User: What surface does this nanobody cover on its target, a HIT domain-containing protein from the Terrabacteria group?

Target: MDNCIFCKIISGDIPSSVLYEDEAFKVIMDISPAAKGHAIIIPKKHFANLFELEDDFANKLLIVAKKVAKAMKKELECDGINLLQNNGEAAGQSVFHIHFHLIPRYHDDKVKITWTPGQYKDGEAKELADKIARHIS

Starting nanobody: QVQLQESGGGLVQAGGSLRLSCAASGFTYDPSFEGWYRQAPGKEREFVAWISNGGYIMYADSVKGRFTISRDNAKNTVYLQMNSLKPEDTAVYYCARYEMDRGELSDYWGQGTQVTVSS

Here is the predicted structure of the unmutated complex.
């Protein structure tokens, strides 16, 4: 798609630092990284988000993420790795071609992926779980 | 109405140097990145160098170590310093500017400037 930066990166029209590529995915370095070594897994077909992602790509994603994450841990000797994917502007998605972040983490690093824990009233968690579950097909 | 104006092309002997400039005007957004592409006769346009808004720089393997991209934000101008020029560097050089607005990419191109490297 002419207005999608990741489609242009997939086609090679926009350059990137590629660390892994197969028929379904291209994995590149994020040029505005949360931490040095921050990588992005991008499907070679345009899907806007998780709801649009085809099962064939979904089934292959974690295999690619695992391969890349193991290589990142070996090279960087990081203390942890986040696998992060955002859907919608409210969740922080700014490019509407689905992409999966692999972010290396170190003790006391300055990366901020946190939330303030909330609470449920008695029975509220179970009631909400039941309501959500009835929409799962 | 983003406009890009290239300058600095010309004829130079192999081993020589040239400095290209690309002045940008009429933009509303900061660029996501900007840089240089080139097209030799009968060939597809190819990437040369680019610089991101955050200052990350990338070069094509064929020019790495010989070319240097830089930016003067006060003048809204991107430069390409081309050293140790070779006849295979002969091409029309285009500057490009990529802007992002709400996840949509827009690209803008200059008119091109001829660089000719004689052997």
């Amino acid at each position: 798609m002419d207005n999608c930066i990741f489609c242009k990166i997939i086609s090679g029209d926009i350059p990137s630092s590629v660390l892994y590529e197969d028929e379904a995915f291209k994995v590149i370095m994020d040029i505005s990284p949360a931490a040095k070594g921050h990588a992005i897994i991008i499907p070679k077909k345009h899907f806007a988000n998780l709801f649009e992602l085809e099962d064939d790509f979904a089934n292959k994603l974690l295999i690619v993420a695992k391969k890349v994450a193991k290589a990142m841990k070996k090279e960087l000797e990081c203390d942890g790795i986040n696998l992060l994917q955002n859907n919608g502007e409210a969740a922080g998605q700014s490019v509407f071609h689905i992409h999966f972040h692999l972010i290396p983490r170190y003790h006391d690093d300055k990366v901020k992926i946190t939330w303030t824990p909330g609470q449920y009233k008695d029975g509220e968690a179970k009631e909400l779980a039941d309501k959500i579950a009835r929409h799962i097909s | 109405q983003v406009q890009l104006q290239e300058s600095g092309g010309g004829l130079v002997q192999a081993g020589g140097s040239l400095r290209l400039s690309c002045a940008a005007s009429g933009f509303t957004y900061d660029p996501s990145f900007e840089g240089w592409y080139r097209q030799a006769p009968g060939k597809e346009r190819e990437f040369v160098a680019w610089i991101s808004n955050g200052g990350y720089i990338m070069y094509a393997d064929s020019v790495k170590g010989r070319f240097t991209i830089s930016r003067d934000n006060a003048k809204n101008t991107v430069y390409l310093q081309m050293n140790s020029l070779k006849p295979e560097d002969t091409a029309v050089y285009y500057c490009a500017r990529y802007e992002m607005d709400r996840g949509e990419l827009s690209d803008y191109w200059g008119q091109g400037t001829q660089v000719t490297v004689s052997s």

Expert: It covers mostly loops, including the target's Asn3, Asp13 to Ser17 and Ile31, along with Ile5 and Lys8 on a helix. Numbering is sequential along each chain, with no antibody scheme. Every structure and binding outcome here is a computed prediction, not a measurement. Each step is compared with the template, meaning the best design so far.

User: What does alanine in place of the binder's Gly103 do to complex formation?

Expert: Complex formation is predicted to be disfavoured, so the template stays. This CDR3 glycine grazes the target's Asn3, Ser94 and Val95, whereas alanine rests against Phe96. The loop may need glycine's flexibility or small size more than that contact.

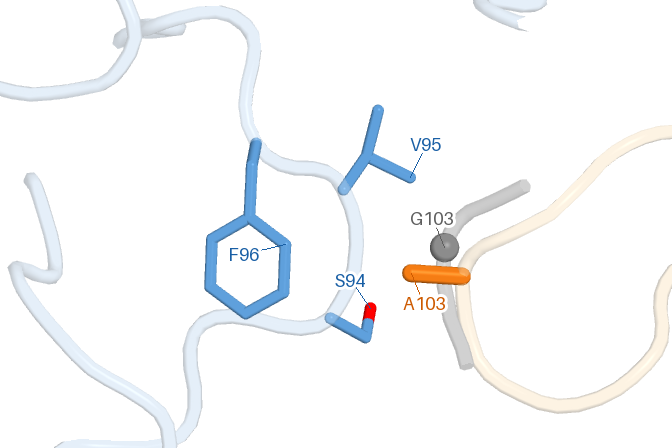
Alanine in place of Gly103, with the old residue gray, the new one orange and the target's Ser94, Val95 and Phe96 blue. Throughout, dashed lines are the polar contacts of just the one model drawn; some don't hold up in repeat predictions, and the text doesn't count them.

User: With arginine in place of Tyr56, does binding go down?

Expert: Yes, predicted binding drops sharply, and tyrosine stays. From CDR2, it hydrogen-bonds to the target's Ser17 and lies against Ile31. The variant cannot be placed reliably, so its contacts are unknown, but a flexible, charged chain is plausibly a poor substitute for a ring beside isoleucine.

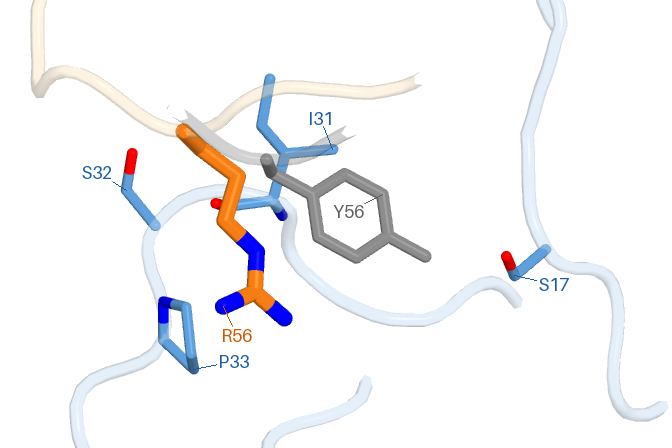
Arginine in place of Tyr56, with the target's Ser17, Ile31, Ser32 and Pro33.

User: If the binder carries tyrosine in place of both Phe33 and Met58, does binding get stronger?

Expert: No, it is expected to weaken greatly, and neither swap is kept. In the template, Phe33 of CDR1 meets the target's Ile5 and Ile14, while Met58 of CDR2 covers Pro15 and Ser16. The variant has no dependable pose. A hydroxyl among isoleucines or a bulky ring replacing methionine could be costly, but this step cannot separate the two.

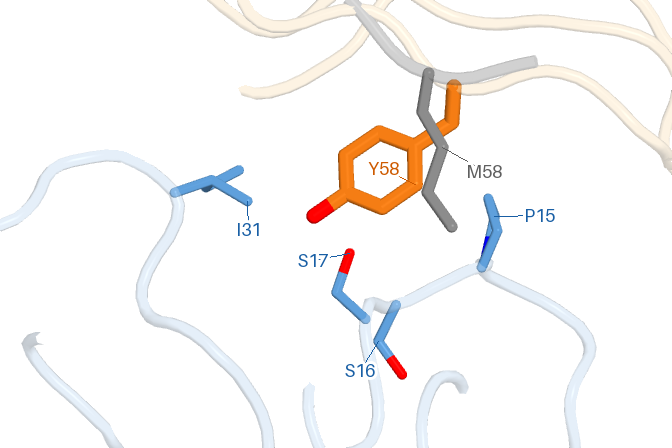
Tyrosine in place of Met58, with the target's Pro15, Ser16, Ser17 and Ile31.

User: Which way does binding move with lysine in place of Leu105?

Expert: Steeply downward in the prediction, so leucine stays. This CDR3 residue makes a backbone-to-backbone hydrogen bond with the target's Asn3 and nestles among Asn3, Ile5 and Lys8. No trustworthy arrangement emerges for lysine, whose positive charge probably sits badly beside the target's nonpolar Ile5 and positive Lys8.

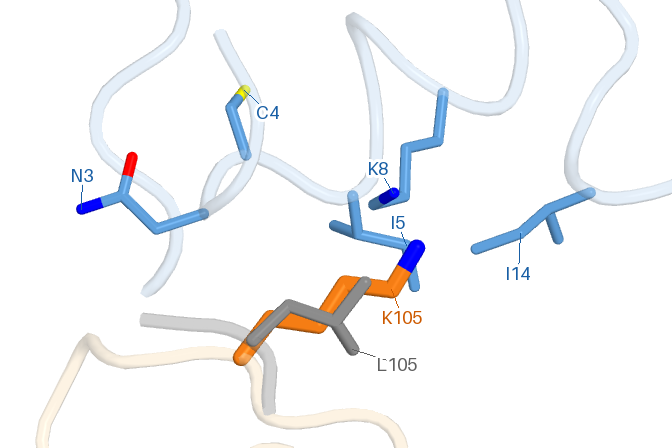
Lysine in place of Leu105, laid onto the earlier design's pose, with the target's Asn3, Cys4, Ile5, Lys8 and Ile14.

User: With leucine in place of Ser32 and tyrosine in place of Asp101, is the binder stronger or weaker than the template?

Expert: Stronger, as modelled, and both swaps enter the template. In CDR1, Ser32 has no lasting target contact, and leucine just brushes the target's Ile5. Position 101 in CDR3 has no steady contact either way. Elsewhere, the binder's Tyr98 gains contact with the target's Lys8, and its Phe33 loses contact with Ile5. These shifts do not clearly explain the gain, and neither swap can be credited alone.

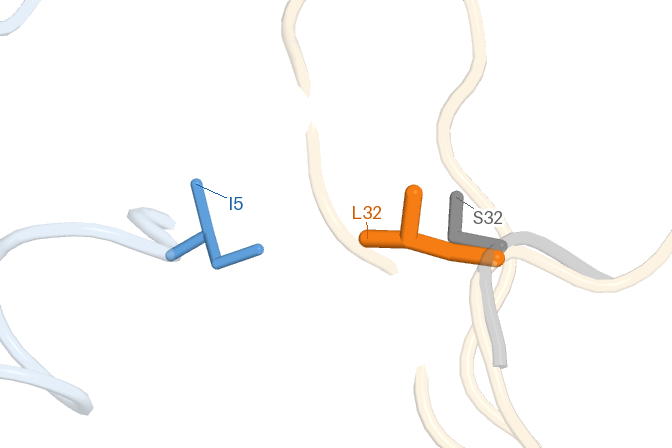
Leucine in place of the binder's Ser32, with the target's Ile5.

User: Is binding diminished by isoleucine in place of Met100?

Expert: Yes, computed binding is diminished, and methionine stays. Either side chain at this CDR3 position leans on the target's Ile5, but with isoleucine the binder's Tyr98 loses contact with the target's Lys8. Branching close to the backbone may shift the loop where flexible methionine adapts.

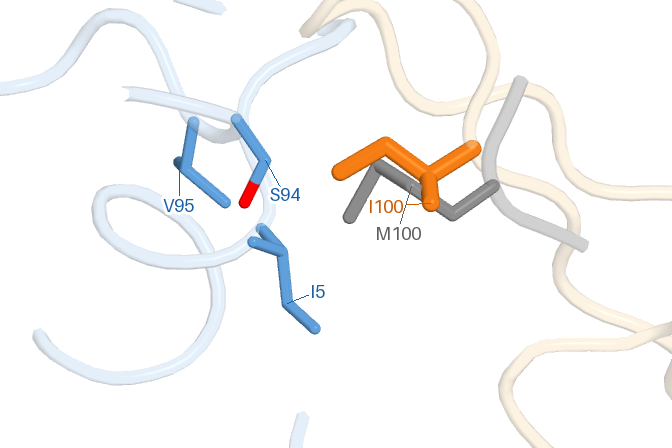
Isoleucine in place of Met100, with the target's Ile5, Ser94 and Val95.

User: How does leucine in place of Gly103 affect complex formation?

Expert: It is predicted to be strongly disfavoured, so glycine remains. In this template, glycine only skims the target's Asn3, Ser94 and Phe96, while leucine presses against Glu89, Ser94 and Phe96. Alanine also loses ground here, which suggests that a side chain crowds or strains the loop despite the added contact.

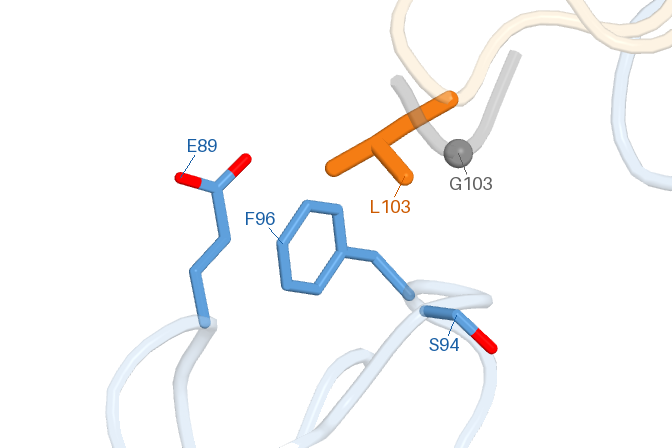
Leucine in place of Gly103, with the target's Glu89, Ser94 and Phe96.

User: Does binding fall with asparagine in place of Gly54?

Expert: No, predicted binding rises, and the swap joins the template. This CDR2 glycine has no stable target contact, whereas asparagine hydrogen-bonds to the target's Ser32 and the backbone of its Ile31. An amide can both donate and accept hydrogen bonds, which likely suits the polar groups along this loop.

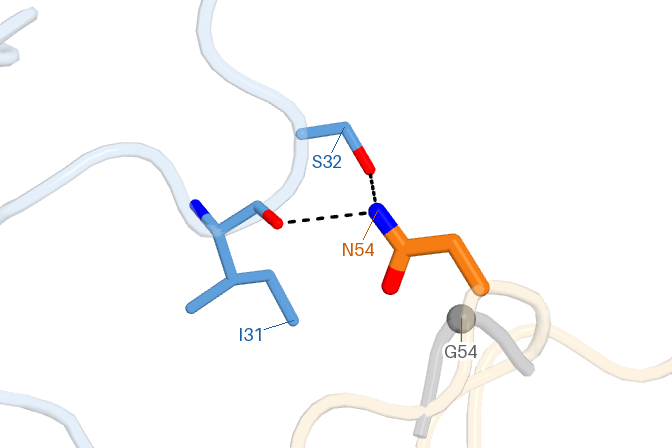
Asparagine in place of Gly54, with the target's Ile31 and Ser32.

User: Would phenylalanine in place of Leu105 strengthen binding?

Expert: No, it is expected to weaken it severely, so leucine is retained. The ring still touches the target's Asn3, Ile5 and Lys8 and also reaches Ile14, but the backbone hydrogen bond to Asn3 disappears. The extra bulk may push the two backbones out of alignment.

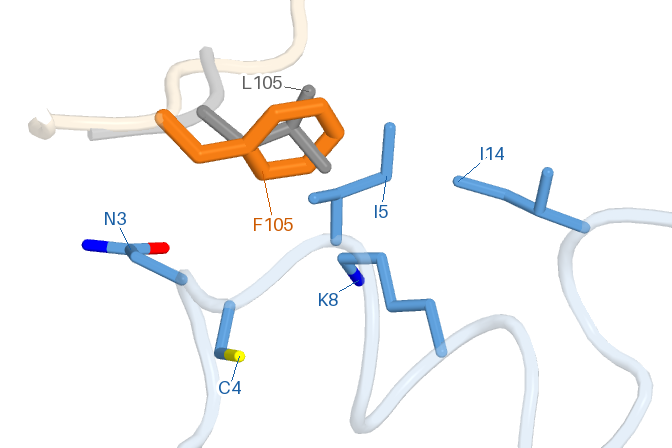
Phenylalanine in place of Leu105, with the target's Asn3, Cys4, Ile5, Lys8 and Ile14.

User: In which direction, if any, does asparagine in place of Tyr29 move binding?

Expert: Predicted binding stays about level, and the template keeps tyrosine. Neither residue at this CDR1 position has a persistent contact with the target, which is probably why the swap matters little.

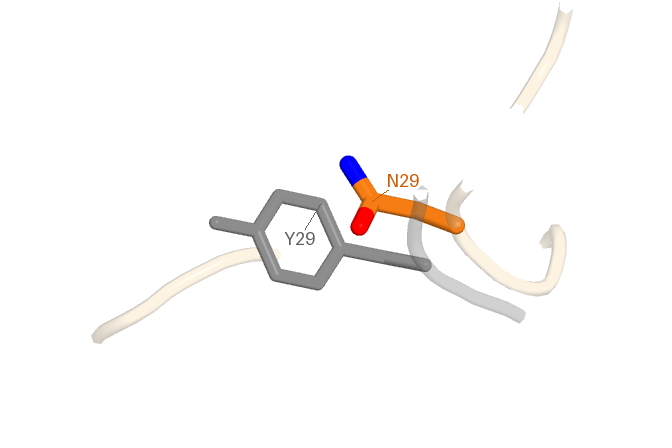
Asparagine in place of Tyr29, with no target residue close enough to be drawn.

User: Does tyrosine in place of Leu32 make a stronger or weaker binder?

Expert: A weaker one, by prediction, so leucine stays. Leucine lightly touches the target's Ile5, while tyrosine finds no steady partner. Losing that nonpolar touch may contribute, though so faint a contact is a thin explanation.

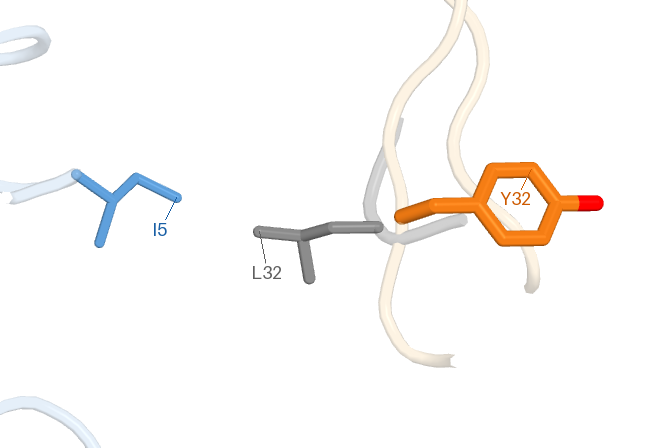
Tyrosine in place of Leu32, with the target's Ile5.

User: Is binding reduced with isoleucine in place of Trp50?

Expert: No, modelled binding is enhanced, and this becomes the template. Both side chains sit against the target's Pro15 from CDR2, so the contacts do not explain the gain. A compact aliphatic group may simply fit beside the proline more easily than a broad indole.

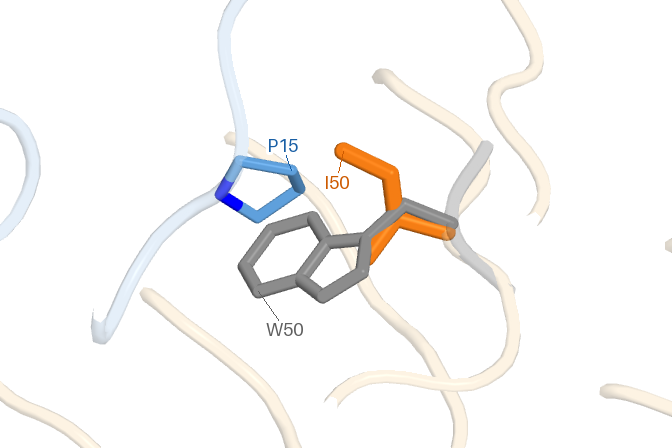
Isoleucine in place of Trp50, with the target's Pro15.

User: What happens to complex formation with histidine in place of Leu105?

Expert: It is predicted to be heavily disfavoured, and the swap is dropped. Histidine hydrogen-bonds to the backbone of the target's Asn3 and touches Asn3, Cys4 and Ile5, but leucine's backbone-to-backbone bond and its contact with Lys8 are gone. The binder's Met100 moves from the target's Ile5 to Ser94, and the binder's Arg102 and Asp107 form salt bridges with the target's Glu89 and Lys8, respectively. Those new pairings apparently cannot make up for leucine's fit.

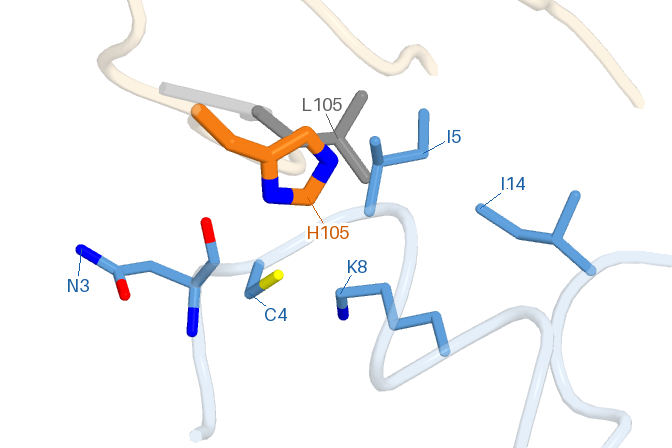
Histidine in place of Leu105, with the target's Asn3, Cys4, Ile5, Lys8 and Ile14.

User: If the binder has leucine in place of Phe33, does it bind more strongly?

Expert: Yes, it is predicted to, and leucine goes into the template. Going into this step, phenylalanine again touches both Ile5 and Ile14 of the target, while leucine meets only Ile14. The contacts alone do not account for the improvement, but a smaller nonpolar group may let its neighbours settle better.

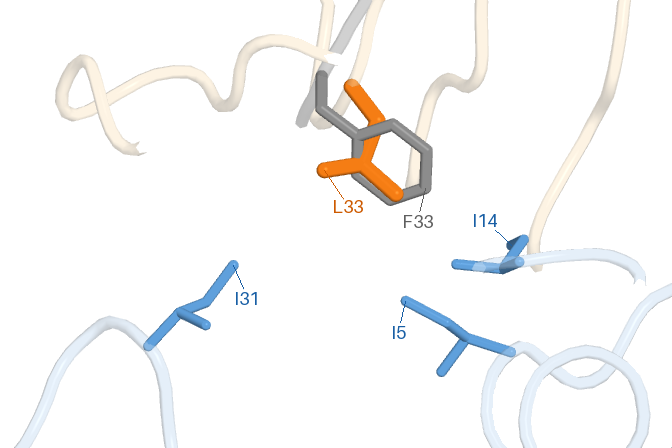
Leucine in place of Phe33, with the target's Ile5, Ile14 and Ile31.

User: Which way does binding go with tryptophan in place of Leu33 and glutamine in place of Asp107?

Expert: Far downward, as computed, so neither swap is carried forward. Tryptophan trades leucine's contact with the target's Ile14 for Ile5 and Ile31, and the binder's Tyr56 regains a hydrogen bond to the target's Ser17. At position 107 in CDR3, both residues merely graze the target's Lys8. Crowding by the indole, the loss of a negative charge near that lysine, or both could be responsible.

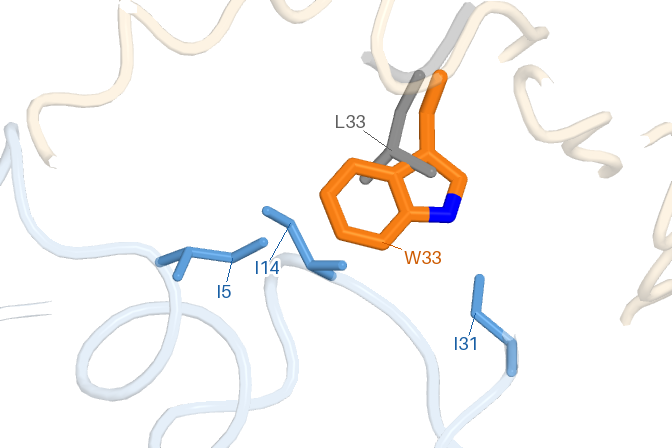
Tryptophan in place of Leu33, with the target's Ile5, Ile14 and Ile31.

User: Which design comes out best overall?

Expert: The current template, which is predicted to bind far better than the start. It carries leucine in place of Ser32 and of Phe33, isoleucine in place of Trp50, asparagine in place of Gly54 and tyrosine in place of Asp101, and its interface is modelled with confidence.

Its sequence: QVQLQESGGGLVQAGGSLRLSCAASGFTYDPLLEGWYRQAPGKEREFVAIISNNGYIMYADSVKGRFTISRDNAKNTVYLQMNSLKPEDTAVYYCARYEMYRGELSDYWGQGTQVTVSS

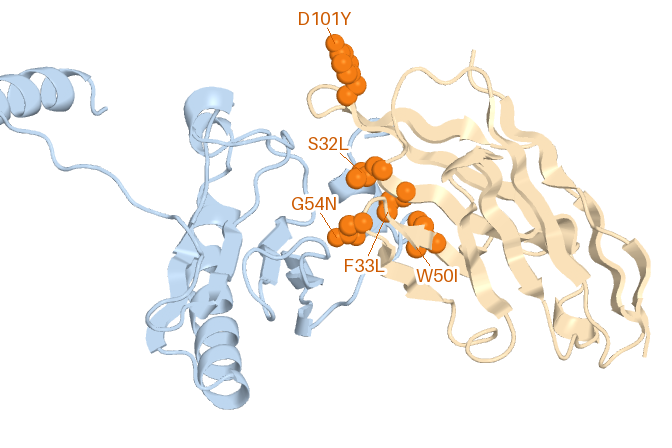
The whole final complex, with the target pale blue, the binder pale orange and the side chains that differ from the start as orange spheres.

User: What does this target want from a binder?

Expert: The predictions favour moderately sized nonpolar side chains over its hydrophobic residues: the binder's Leu33 on the target's Ile14, Ile50 on Pro15, and Met100 and Leu105 on Ile5. Leu105 looks especially demanding, since it also pairs backbones with the target's Asn3, and lysine, phenylalanine and histidine all fare far worse.

Around that core, they favour an aromatic ring at binder position 56 against the target's Ile31, and a hydrogen-bonding amide at 54 for the target's Ile31 backbone and Ser32. The modelled interface also uses the binder's Tyr37 to bond with the target's Asp13 backbone, Phe47 and Met58 to cover Pro15, and Tyr98 to cover Ile14, though no step tests these individually.

The predictions argue against giving binder position 103 a side chain, putting a positive charge at 56 or 105, or branching near the backbone at 100. Extra bulk at 33 is also suspect. On this surface they favour a side chain that fits over one that merely touches more.